Mutating a helical minibinder against a DUF6894 domain

Target, a DUF6894 domain-containing protein from Hyphomicrobiales: MPRYFFHARVDGDLIPDREGFELRDADQAWRAATAVAVDLVEGESAGVALSIVIVVDDGAGNIVLEMPVSEAIASLDCPPRSN

Starting binder, 94 residues: MSFRERLERRLERTFRRIEGLYERYGITREQQEMMRERYEELRREMVEEAERRLREREEEEEEEEEEEEREIREIAIFLYIMLQVFMLLLADSQ

The predicted pose of the binder on its target:
Amino acid sequence: MPRYFFHARVDGDLIPDREGFELRDADQAWRAATAVAVDLVEGESAGVALSIVIVVDDGAGNIVLEMPVSEAIASLDCPPRSN
Amino acid sequence: MSFRERLERRLERTFRRIEGLYERYGITREQQEMMRERYEELRREMVEEAERRLREREEEEEEEEEEEEREIREIAIFLYIMLQVFMLLLADSQ
């Protein structure tokens, strides 16, 4: 199984995940990052949440995704809209 | 209160937030024990590393209470990420 590393960038400081997680694929990594971002928003002040980015790489130097926690805020508070 | 004590209090509070998610993700009692073991492992590693960095700063005559509080917050955020990803993998394995 591929291994993905979930780093935290907080106020521009990168805190590296040195162990990583064995996941099935990048889609599982994306779902995990999204779930974490949603729950971080609930537990942090808006100012702090805006400063957090979850950075996932594959251990070979390829960034698989970058998930600003603020994207979870937009997702949570978006009511249904008629066209 | 010492840096170590402030850090450990914040990490324990962070772990309690993770415990609040167990029902949502259907975390069994056995998995909760696995979560506690993982938390204890991560806590020891993070506290040890943070203390090493603090000693290096004291040798350079650096210190600021605000910098310590920022570091504690960053460590707690990272712990939360590590624990929640681990928890999601446990839940998916059921």

The site spans helix, strand and loop. The target offers a nonpolar patch that includes Phe6, Ala8, Val10, Ile15, Phe21, Val36, Leu40 and Ile52, bordered by acidic residues such as Asp11, Asp13, Asp17, Glu19, Asp39 and Glu44. The starting binder lays helix 3 across this patch, while arginines on helices 1 and 2 reach the border. All structures and binding effects described here are computed, not measured. Mutations always refer to the binder. Each variant is built on and compared with the reference, the best design so far, which is initially the starting binder.

Variant 1. With R10K+R38E+E74R+D92L, affinity probably sinks far below the reference. No reliable bound arrangement emerges, so only the old contacts can be read. In the reference, binder Arg38 forms a salt bridge with target Glu19, and binder Asp92 forms one with target Arg24. The mutations reverse the first charge and remove the second, which may outweigh any benefit of an arginine at position 74, near target Asp13. The individual effects cannot be separated, and the variant is dropped.

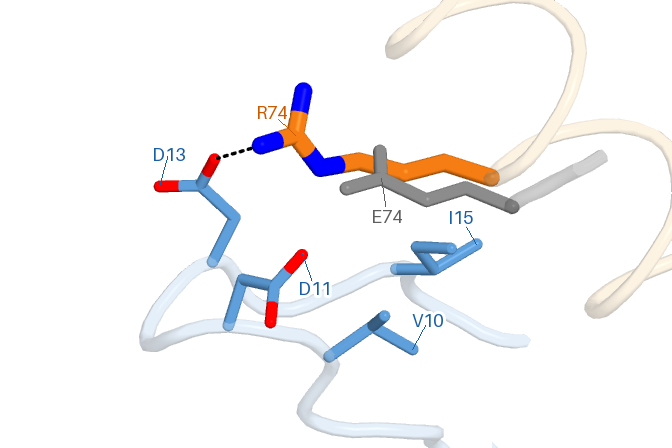
E74R with target Val10, Asp11, Asp13 and Ile15, showing the old side chain in gray, the new one in orange and the target's residues in blue. Each close-up shows one of several predicted models, with close polar atoms joined by dashes; the description keeps to bonds found in a majority of the models.

Variant 2. R10L, placed in the reference, shifts predicted binding favorably. Binder Arg10, on helix 1, only grazes target Glu44, and the leucine makes no lasting contact. Elsewhere, binder Arg70 gains a salt bridge to target Asp13, while binder Arg73 loses its bridge to target Asp11 and binder Gln84 loses a hydrogen bond to the backbone of target Ala35. These exchanges do not clearly explain the gain. R10L is carried into the reference.

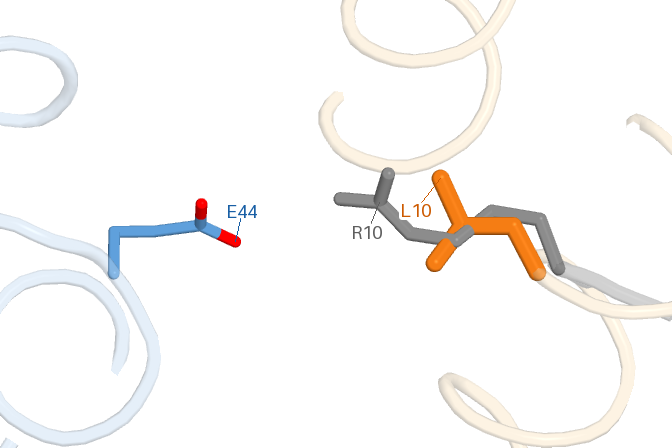
R10L shown with target Glu44.

Variant 3. Applied to the reference, E23G+E45Q is predicted to disfavor binding strongly. Neither binder glutamate has a persistent partner on the target, and the new Gln45, on helix 2, just brushes target Glu19, so the contacts do not account for the loss. Glycine makes a backbone more flexible, and at position 23 it may destabilize helix 1, though it is not tested alone. Neither mutation is kept.

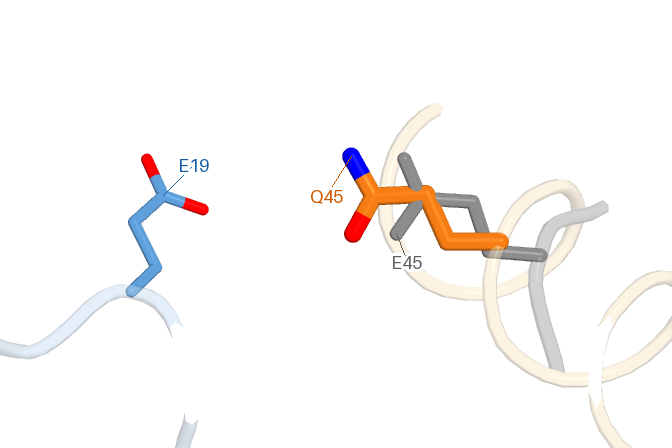
E45Q shown with target Glu19.

Variant 4. The sequence containing E74P+L89F is expected to bind more loosely. Binder Glu74 lies against target Val10, Asp13 and Ile15, and proline retains only Val10. Although this removes a negative charge near target Asp13, proline lacks a backbone NH and may distort helix 3. Farther along that helix, Leu89 rests on target Phe21 and Leu23, whereas phenylalanine merely skims target Glu22 and Leu23. Binder Phe86 picks up target Phe21, but the bridge from binder Arg70 to target Asp13 disappears. The reference stands.

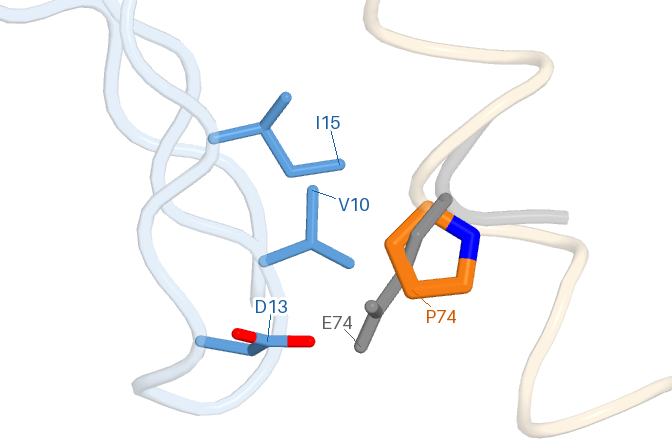
E74P shown with target Val10, Asp13 and Ile15.

Variant 5. The M82Q+L88D variant's affinity probably rises above the reference. Binder Met82, on helix 3, sits against target Phe6, Asp17 and Phe21. Glutamine stays against Asp17 and Phe21 and adds hydrogen bonds to the Asp17 side chain and the Phe6 backbone. An amide of similar length to methionine plausibly suits a spot where polar groups lie beside an aromatic ring. At binder position 88, aspartate gives up most of the leucine's contact with target Ala32. The new hydrogen bonds are the likelier source of the gain, but the mutations are only seen together, and both join the reference.

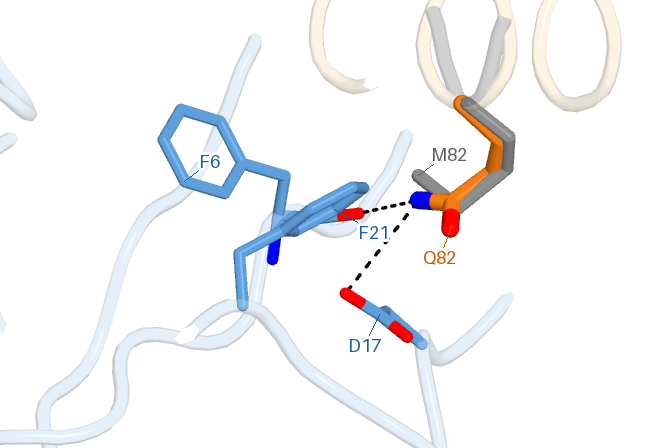
M82Q shown with target Phe6, Asp17 and Phe21.

Variant 6. Placing F78V+I81F in the reference shifts predicted binding sharply for the worse, and the binder no longer settles into a dependable position. Both sites lie in the middle of helix 3. In the reference, Phe78 covers target Ala8, Ile15, Pro16 and Asp17, while Ile81 fits among target Ala8, Val36 and Leu40. Valine is probably too short to cover the first surface, and a rigid ring may crowd the second. The pair is discarded.

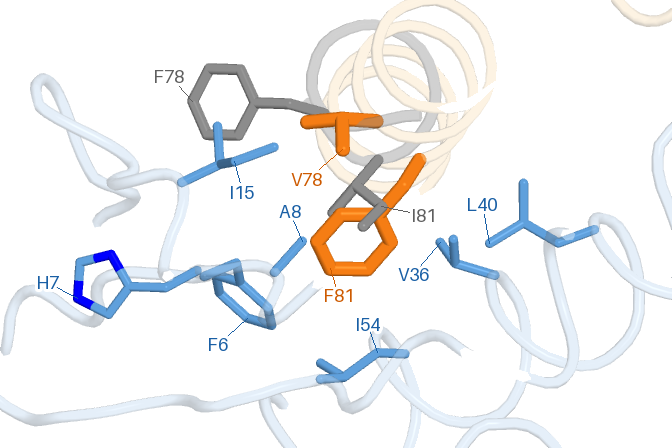
I81F and F78V shown with target Phe6, His7, Ala8, Ile15, Val36, Leu40 and Ile54.

Variant 7. E64T+E74Q+Q84H+D92A is computed to favor binding. Binder Glu74 holds its negative charge close to target Asp11 and Asp13. Glutamine keeps the shape without the charge, hydrogen bonds to target Asp13 and the backbone of target Val10, and lies against Val10 and Ile15. Trading repulsion for hydrogen bonds is an attractive explanation, although no variant isolates it. Binder His84 loses the glutamine's bond to the backbone of target Ala35, but nestles against Ala35, Val36 and Asp39 and preserves the hydrogen bond to Asp39. Binder position 64, in a loop, stays clear of the target, and position 92 only brushes target Gln28 before and after. All four mutations are carried forward.

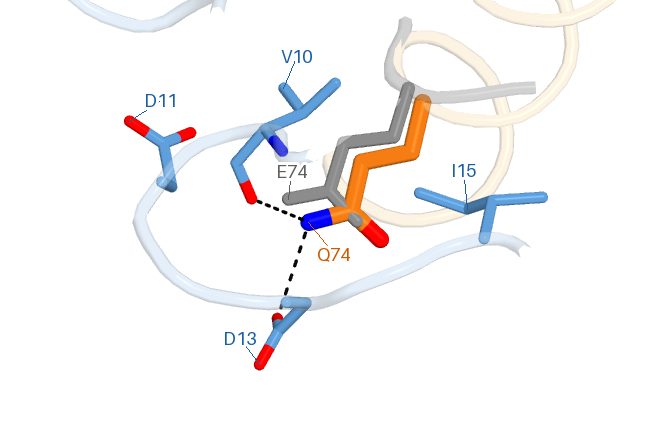
E74Q shown with target Val10, Asp11, Asp13 and Ile15.

Variant 8. The sequence containing A92N is expected to bind about as tightly as the reference. Binder Ala92, near the end of helix 3, makes only glancing contact with target Gln28, and asparagine finds no regular partner. The position appears too peripheral for this exchange to matter. Ala92 stays.

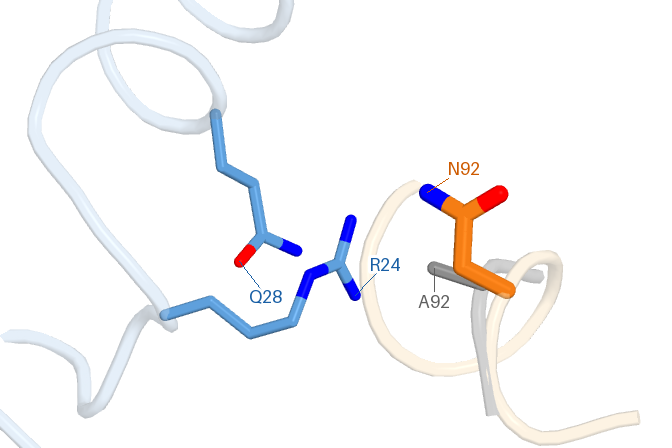
A92N shown with target Arg24 and Gln28.

Variant 9. The I81A variant's affinity probably stays level with the reference. Binder Ile81 rests against target Ala8 and Val36, while alanine only just reaches target Val36 and Ile54. Trimming a central nonpolar side chain would often be costly, and the contacts do not explain the tolerance here. Neighboring residues may be enough to hold helix 3 in place. The reference keeps Ile81.

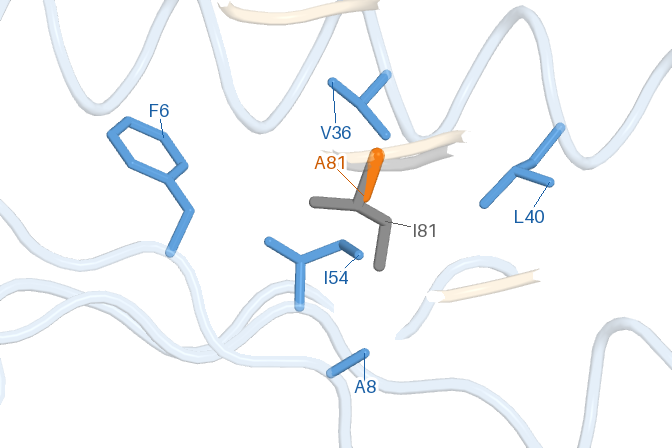
I81A shown with target Phe6, Ala8, Val36, Leu40 and Ile54.

Variant 10. R24Y+R70Y+Q74L+V85W moves predicted binding strongly in the unfavorable direction, leaving no trustworthy model of the complex. Tyrosine cannot reproduce the salt bridges from binder Arg24 to target Asp39 and Glu42, and leucine cannot make the side-chain hydrogen bonds of binder Gln74. Binder Arg70 has only faint contact with target Asp11 and Asp13 to lose. Tryptophan is much bulkier than binder Val85, which already meets target Phe6 and Phe21, so crowding is another possible cause. None of these mutations is retained.

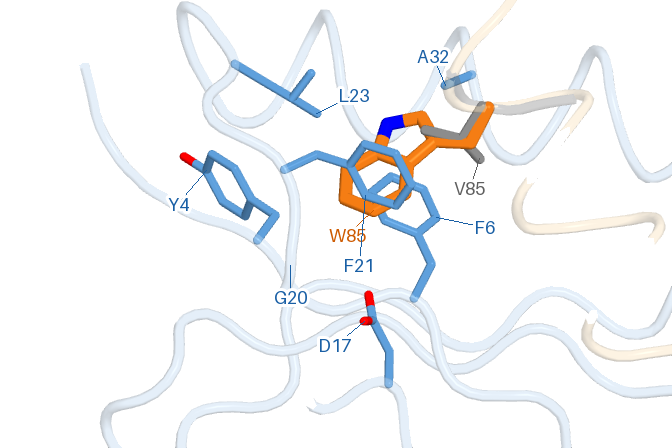
V85W, with the variant laid onto the reference's pose, shown with target Tyr4, Phe6, Asp17, Gly20, Phe21, Leu23 and Ala32.

Variant 11. Applied to the reference, R36E+E45Q+E71D+Y80F is roughly binding-neutral in the prediction. Binder positions 36 and 71 do not engage the target with either side chain. Gln45 removes a like charge near target Glu19, with no evident net benefit. On helix 3, Phe80 keeps the tyrosine's contacts with target Val36 and Leu40 and adds Asp39, suggesting that the hydroxyl is dispensable. The tolerance of E45Q here also points toward the glycine as the problem in variant 3. The reference is unchanged.

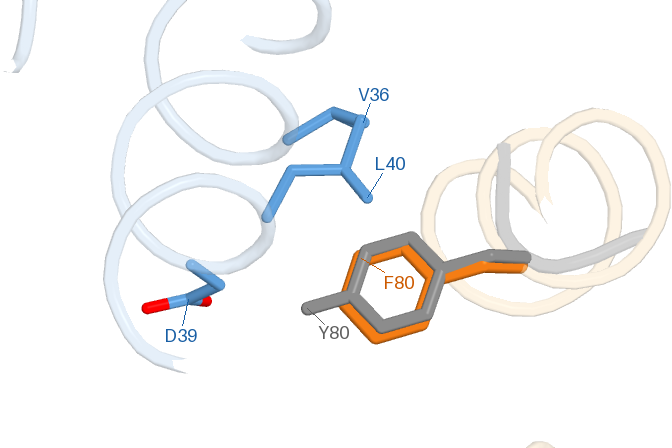
Y80F shown with target Val36, Asp39 and Leu40.

Variant 12. The sequence containing Y80F+I81M is expected to bind with essentially unchanged tightness. Binder Phe80 now lies against target Asp39 and Leu40. The flexible Met81 keeps the isoleucine's partners, target Ala8 and Val36, and extends to Phe6, His7 and Ile54. Together with variant 9, this suggests that position 81 accepts small or pliable nonpolar side chains, and that a broader footprint there need not improve predicted affinity. Neither mutation is adopted.

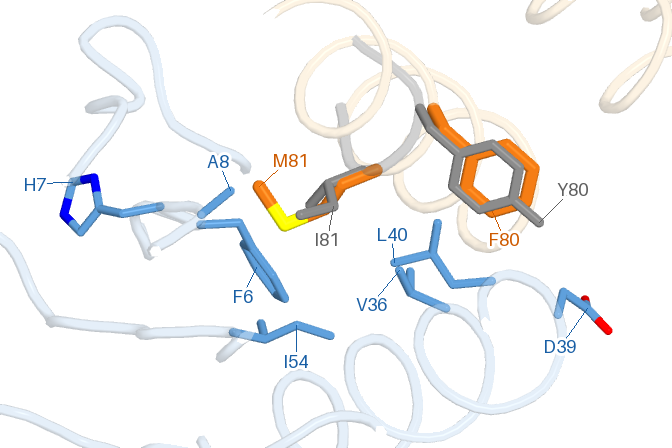
I81M and Y80F shown with target Phe6, His7, Ala8, Val36, Asp39, Leu40 and Ile54.

Variant 13. With R24L+R70L, affinity probably remains close to the reference. Leucine at binder position 24, on helix 1, abandons the salt bridges to target Asp39 and Glu42. At binder position 70, a light touch on target Asp11 and Asp13 shrinks to Asp11 alone. Binder Arg73 gains contact with target Val48, as it does in variants 11 and 12. The lost bridges may be worth little because water competes for charges at the edge of an interface. Both arginines remain in the reference.

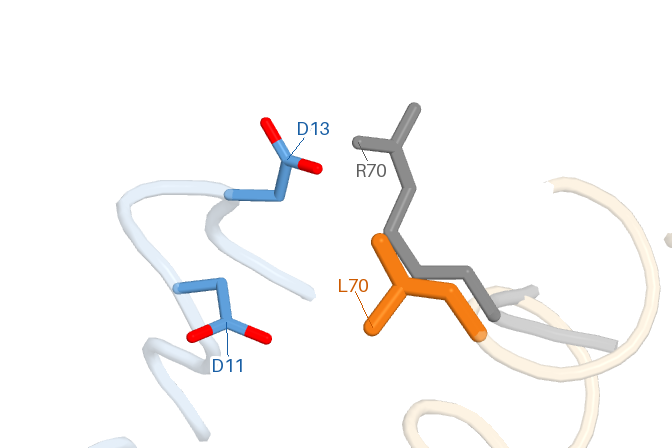
R70L shown with target Asp11 and Asp13.

Variant 14. R17Y+L21M+R24H+Q82I shifts predicted binding unfavorably. Helix 1 loosens its hold: Tyr17 loses the arginine's salt bridge to target Glu44, Met21 only skims target Asp39, and His24 lets go of target Asp39 and Glu42. On helix 3, Ile82 still meets target Asp17 and Phe21 but cannot hydrogen bond to the Phe6 backbone. New contacts from binder Phe86 to target Phe21 and from binder Leu89 to target Gln28 do not make up the difference. Given variant 13, positions 17 and 82 are stronger suspects than position 24. The variant is set aside.

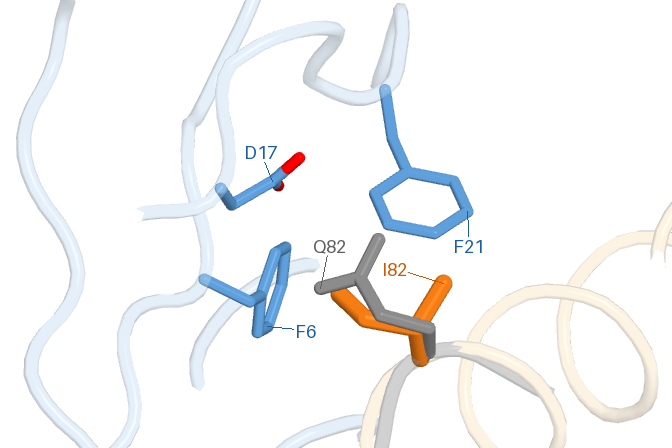
Q82I shown with target Phe6, Asp17 and Phe21.

Variant 15. L21M+R24L+F78I+Y80I is computed to disfavor binding heavily. Binder Met21 maintains contact with target Asp39, and Leu24 again forfeits the salt bridges. On helix 3, Ile78 keeps only target Ile15 from the phenylalanine's broad footprint, and Ile80 keeps target Leu40 but not Val36. The effects spread, as binder Arg17 switches from target Glu44 to Asp39, and binder Tyr25 and Gln74 lose hydrogen bonds to target Asp39 and the Val10 backbone, respectively. Since R24L is tolerated in variant 13, replacing the aromatic rings with shorter, branched side chains is the more plausible cause. The reference holds.

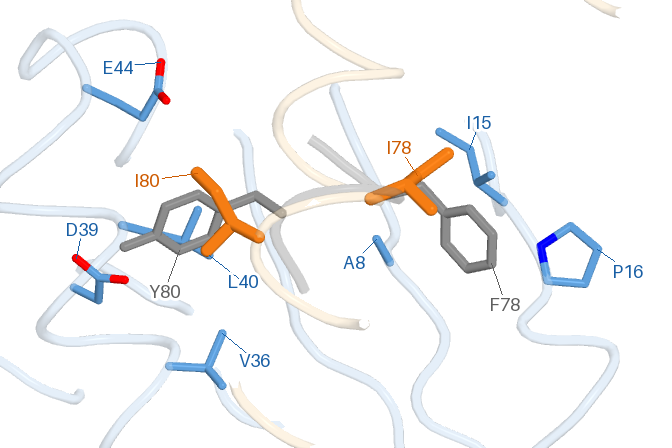
F78I and Y80I shown with target Ala8, Ile15, Pro16, Val36, Asp39, Leu40 and Glu44.

Variant 16. The sequence containing R17A+R38A+F78Y+V85A is expected to bind far more loosely. Alanines at binder positions 17 and 38 remove the salt bridges to target Glu44 and Glu19. By contrast, binder Tyr78 keeps the phenylalanine's partners and adds a hydrogen bond to the backbone of target Pro16, and binder Ala85 still reaches target Phe6 and Phe21. With the central contacts largely preserved, the missing arginines are a reasonable explanation, though a cost from the hydroxyl or the smaller residue at 85 cannot be excluded. Nothing is carried forward.

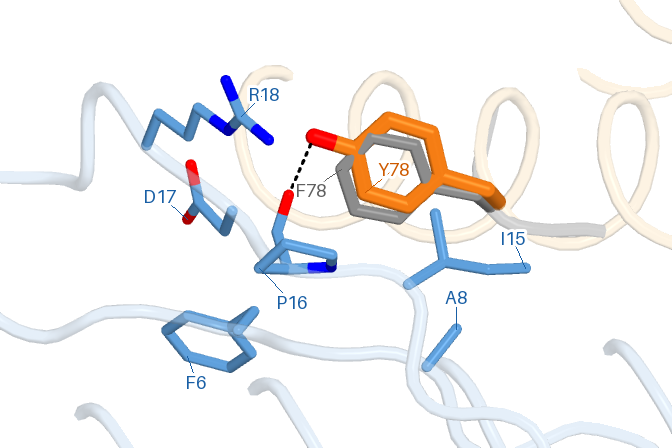
F78Y shown with target Phe6, Ala8, Ile15, Pro16, Asp17 and Arg18.

Variant 17. The R17E+F78L+Q82F+V85I variant's affinity probably falls below the reference. Binder Glu17 puts a like charge beside target Glu44 where there was a salt bridge. Binder Leu78 reaches only target Ile15, and Phe82 leans on target Glu19 and Phe21 without the glutamine's bond to the Phe6 backbone. Binder Ile85 keeps the valine's partners. Binder Gln74 also loses its bond to the target Val10 backbone, as in variant 15, hinting that the ring at 78 helps seat this stretch of helix. The mutations are not kept.

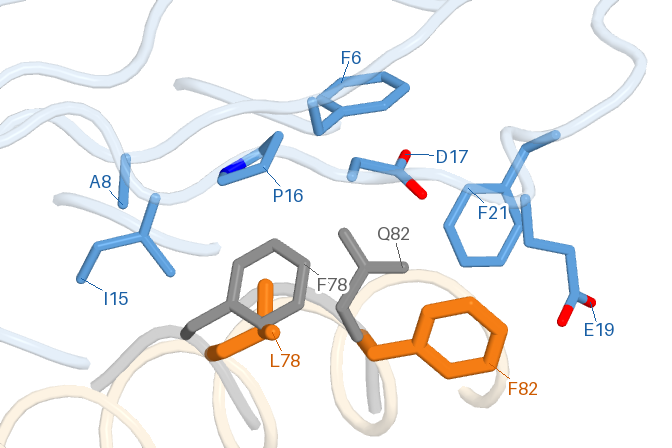
F78L and Q82F shown with target Phe6, Ala8, Ile15, Pro16, Asp17, Glu19 and Phe21.

Variant 18. E45M, placed in the reference, leaves predicted binding about where it was. Binder Glu45 sits near the like charge of target Glu19, and methionine removes that pairing without forming a stable contact of its own. As variant 11 also suggests, the repulsion seems weak, perhaps because binder Arg38 already pairs with that glutamate. Glu45 stays.

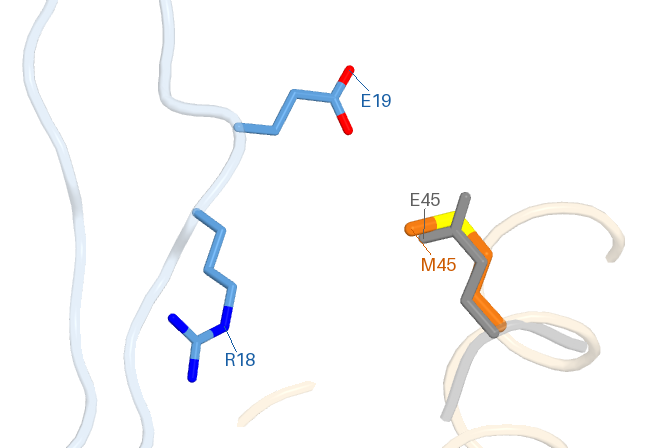
E45M shown with target Arg18 and Glu19.

The best design overall is variant 7, which carries R10L+E64T+E74Q+M82Q+Q84H+L88D+D92A relative to the start. Its predicted binding is far better than the starting binder's, and its interface is modelled with confidence.

Final binder: MSFRERLERLLERTFRRIEGLYERYGITREQQEMMRERYEELRREMVEEAERRLREREEEEEETEEEEEREIRQIAIFLYIQLHVFMDLLAASQ

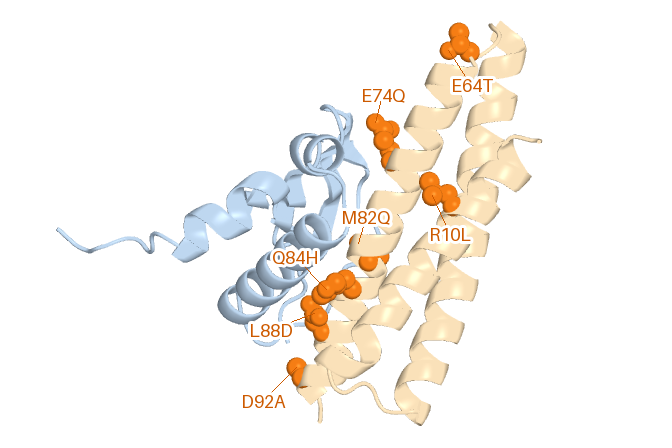
The whole final complex, with the target in pale blue, the binder in pale orange and the side chains that differ from the start as orange spheres.

For this target, the predictions favor a helix with a nonpolar center and neutral hydrogen-bonding side chains where it meets acidic residues and exposed backbone. Binder Ile77, Phe78, Tyr80, Ile81 and Val85 form that center, with Leu89 reaching target Leu23. The favored pattern has phenylalanine at 78, tyrosine or phenylalanine at 80, and a compact side chain at 85, while 81 accepts alanine, isoleucine or methionine. Glutamine appears to suit 74, beside target Val10 and Asp13, and 82, beside target Phe6 and Asp17, and histidine at 84 maintains a hydrogen bond to target Asp39.

Around the rim, the predictions favor keeping binder Arg17 and Arg38 opposite target Glu44 and Glu19. Binder positions 24, 45, 70 and 92 look more forgiving, and leucine is preferred to arginine at 10 for reasons the contacts leave unclear. The changes to avoid are acids at 17 or 38, smaller aliphatic residues at 78 or 80, large rings at 81 or 85, a nonpolar residue at 82, and glycine or proline within the helices. These cautions come from combined mutations, so each is an inference about predicted binding.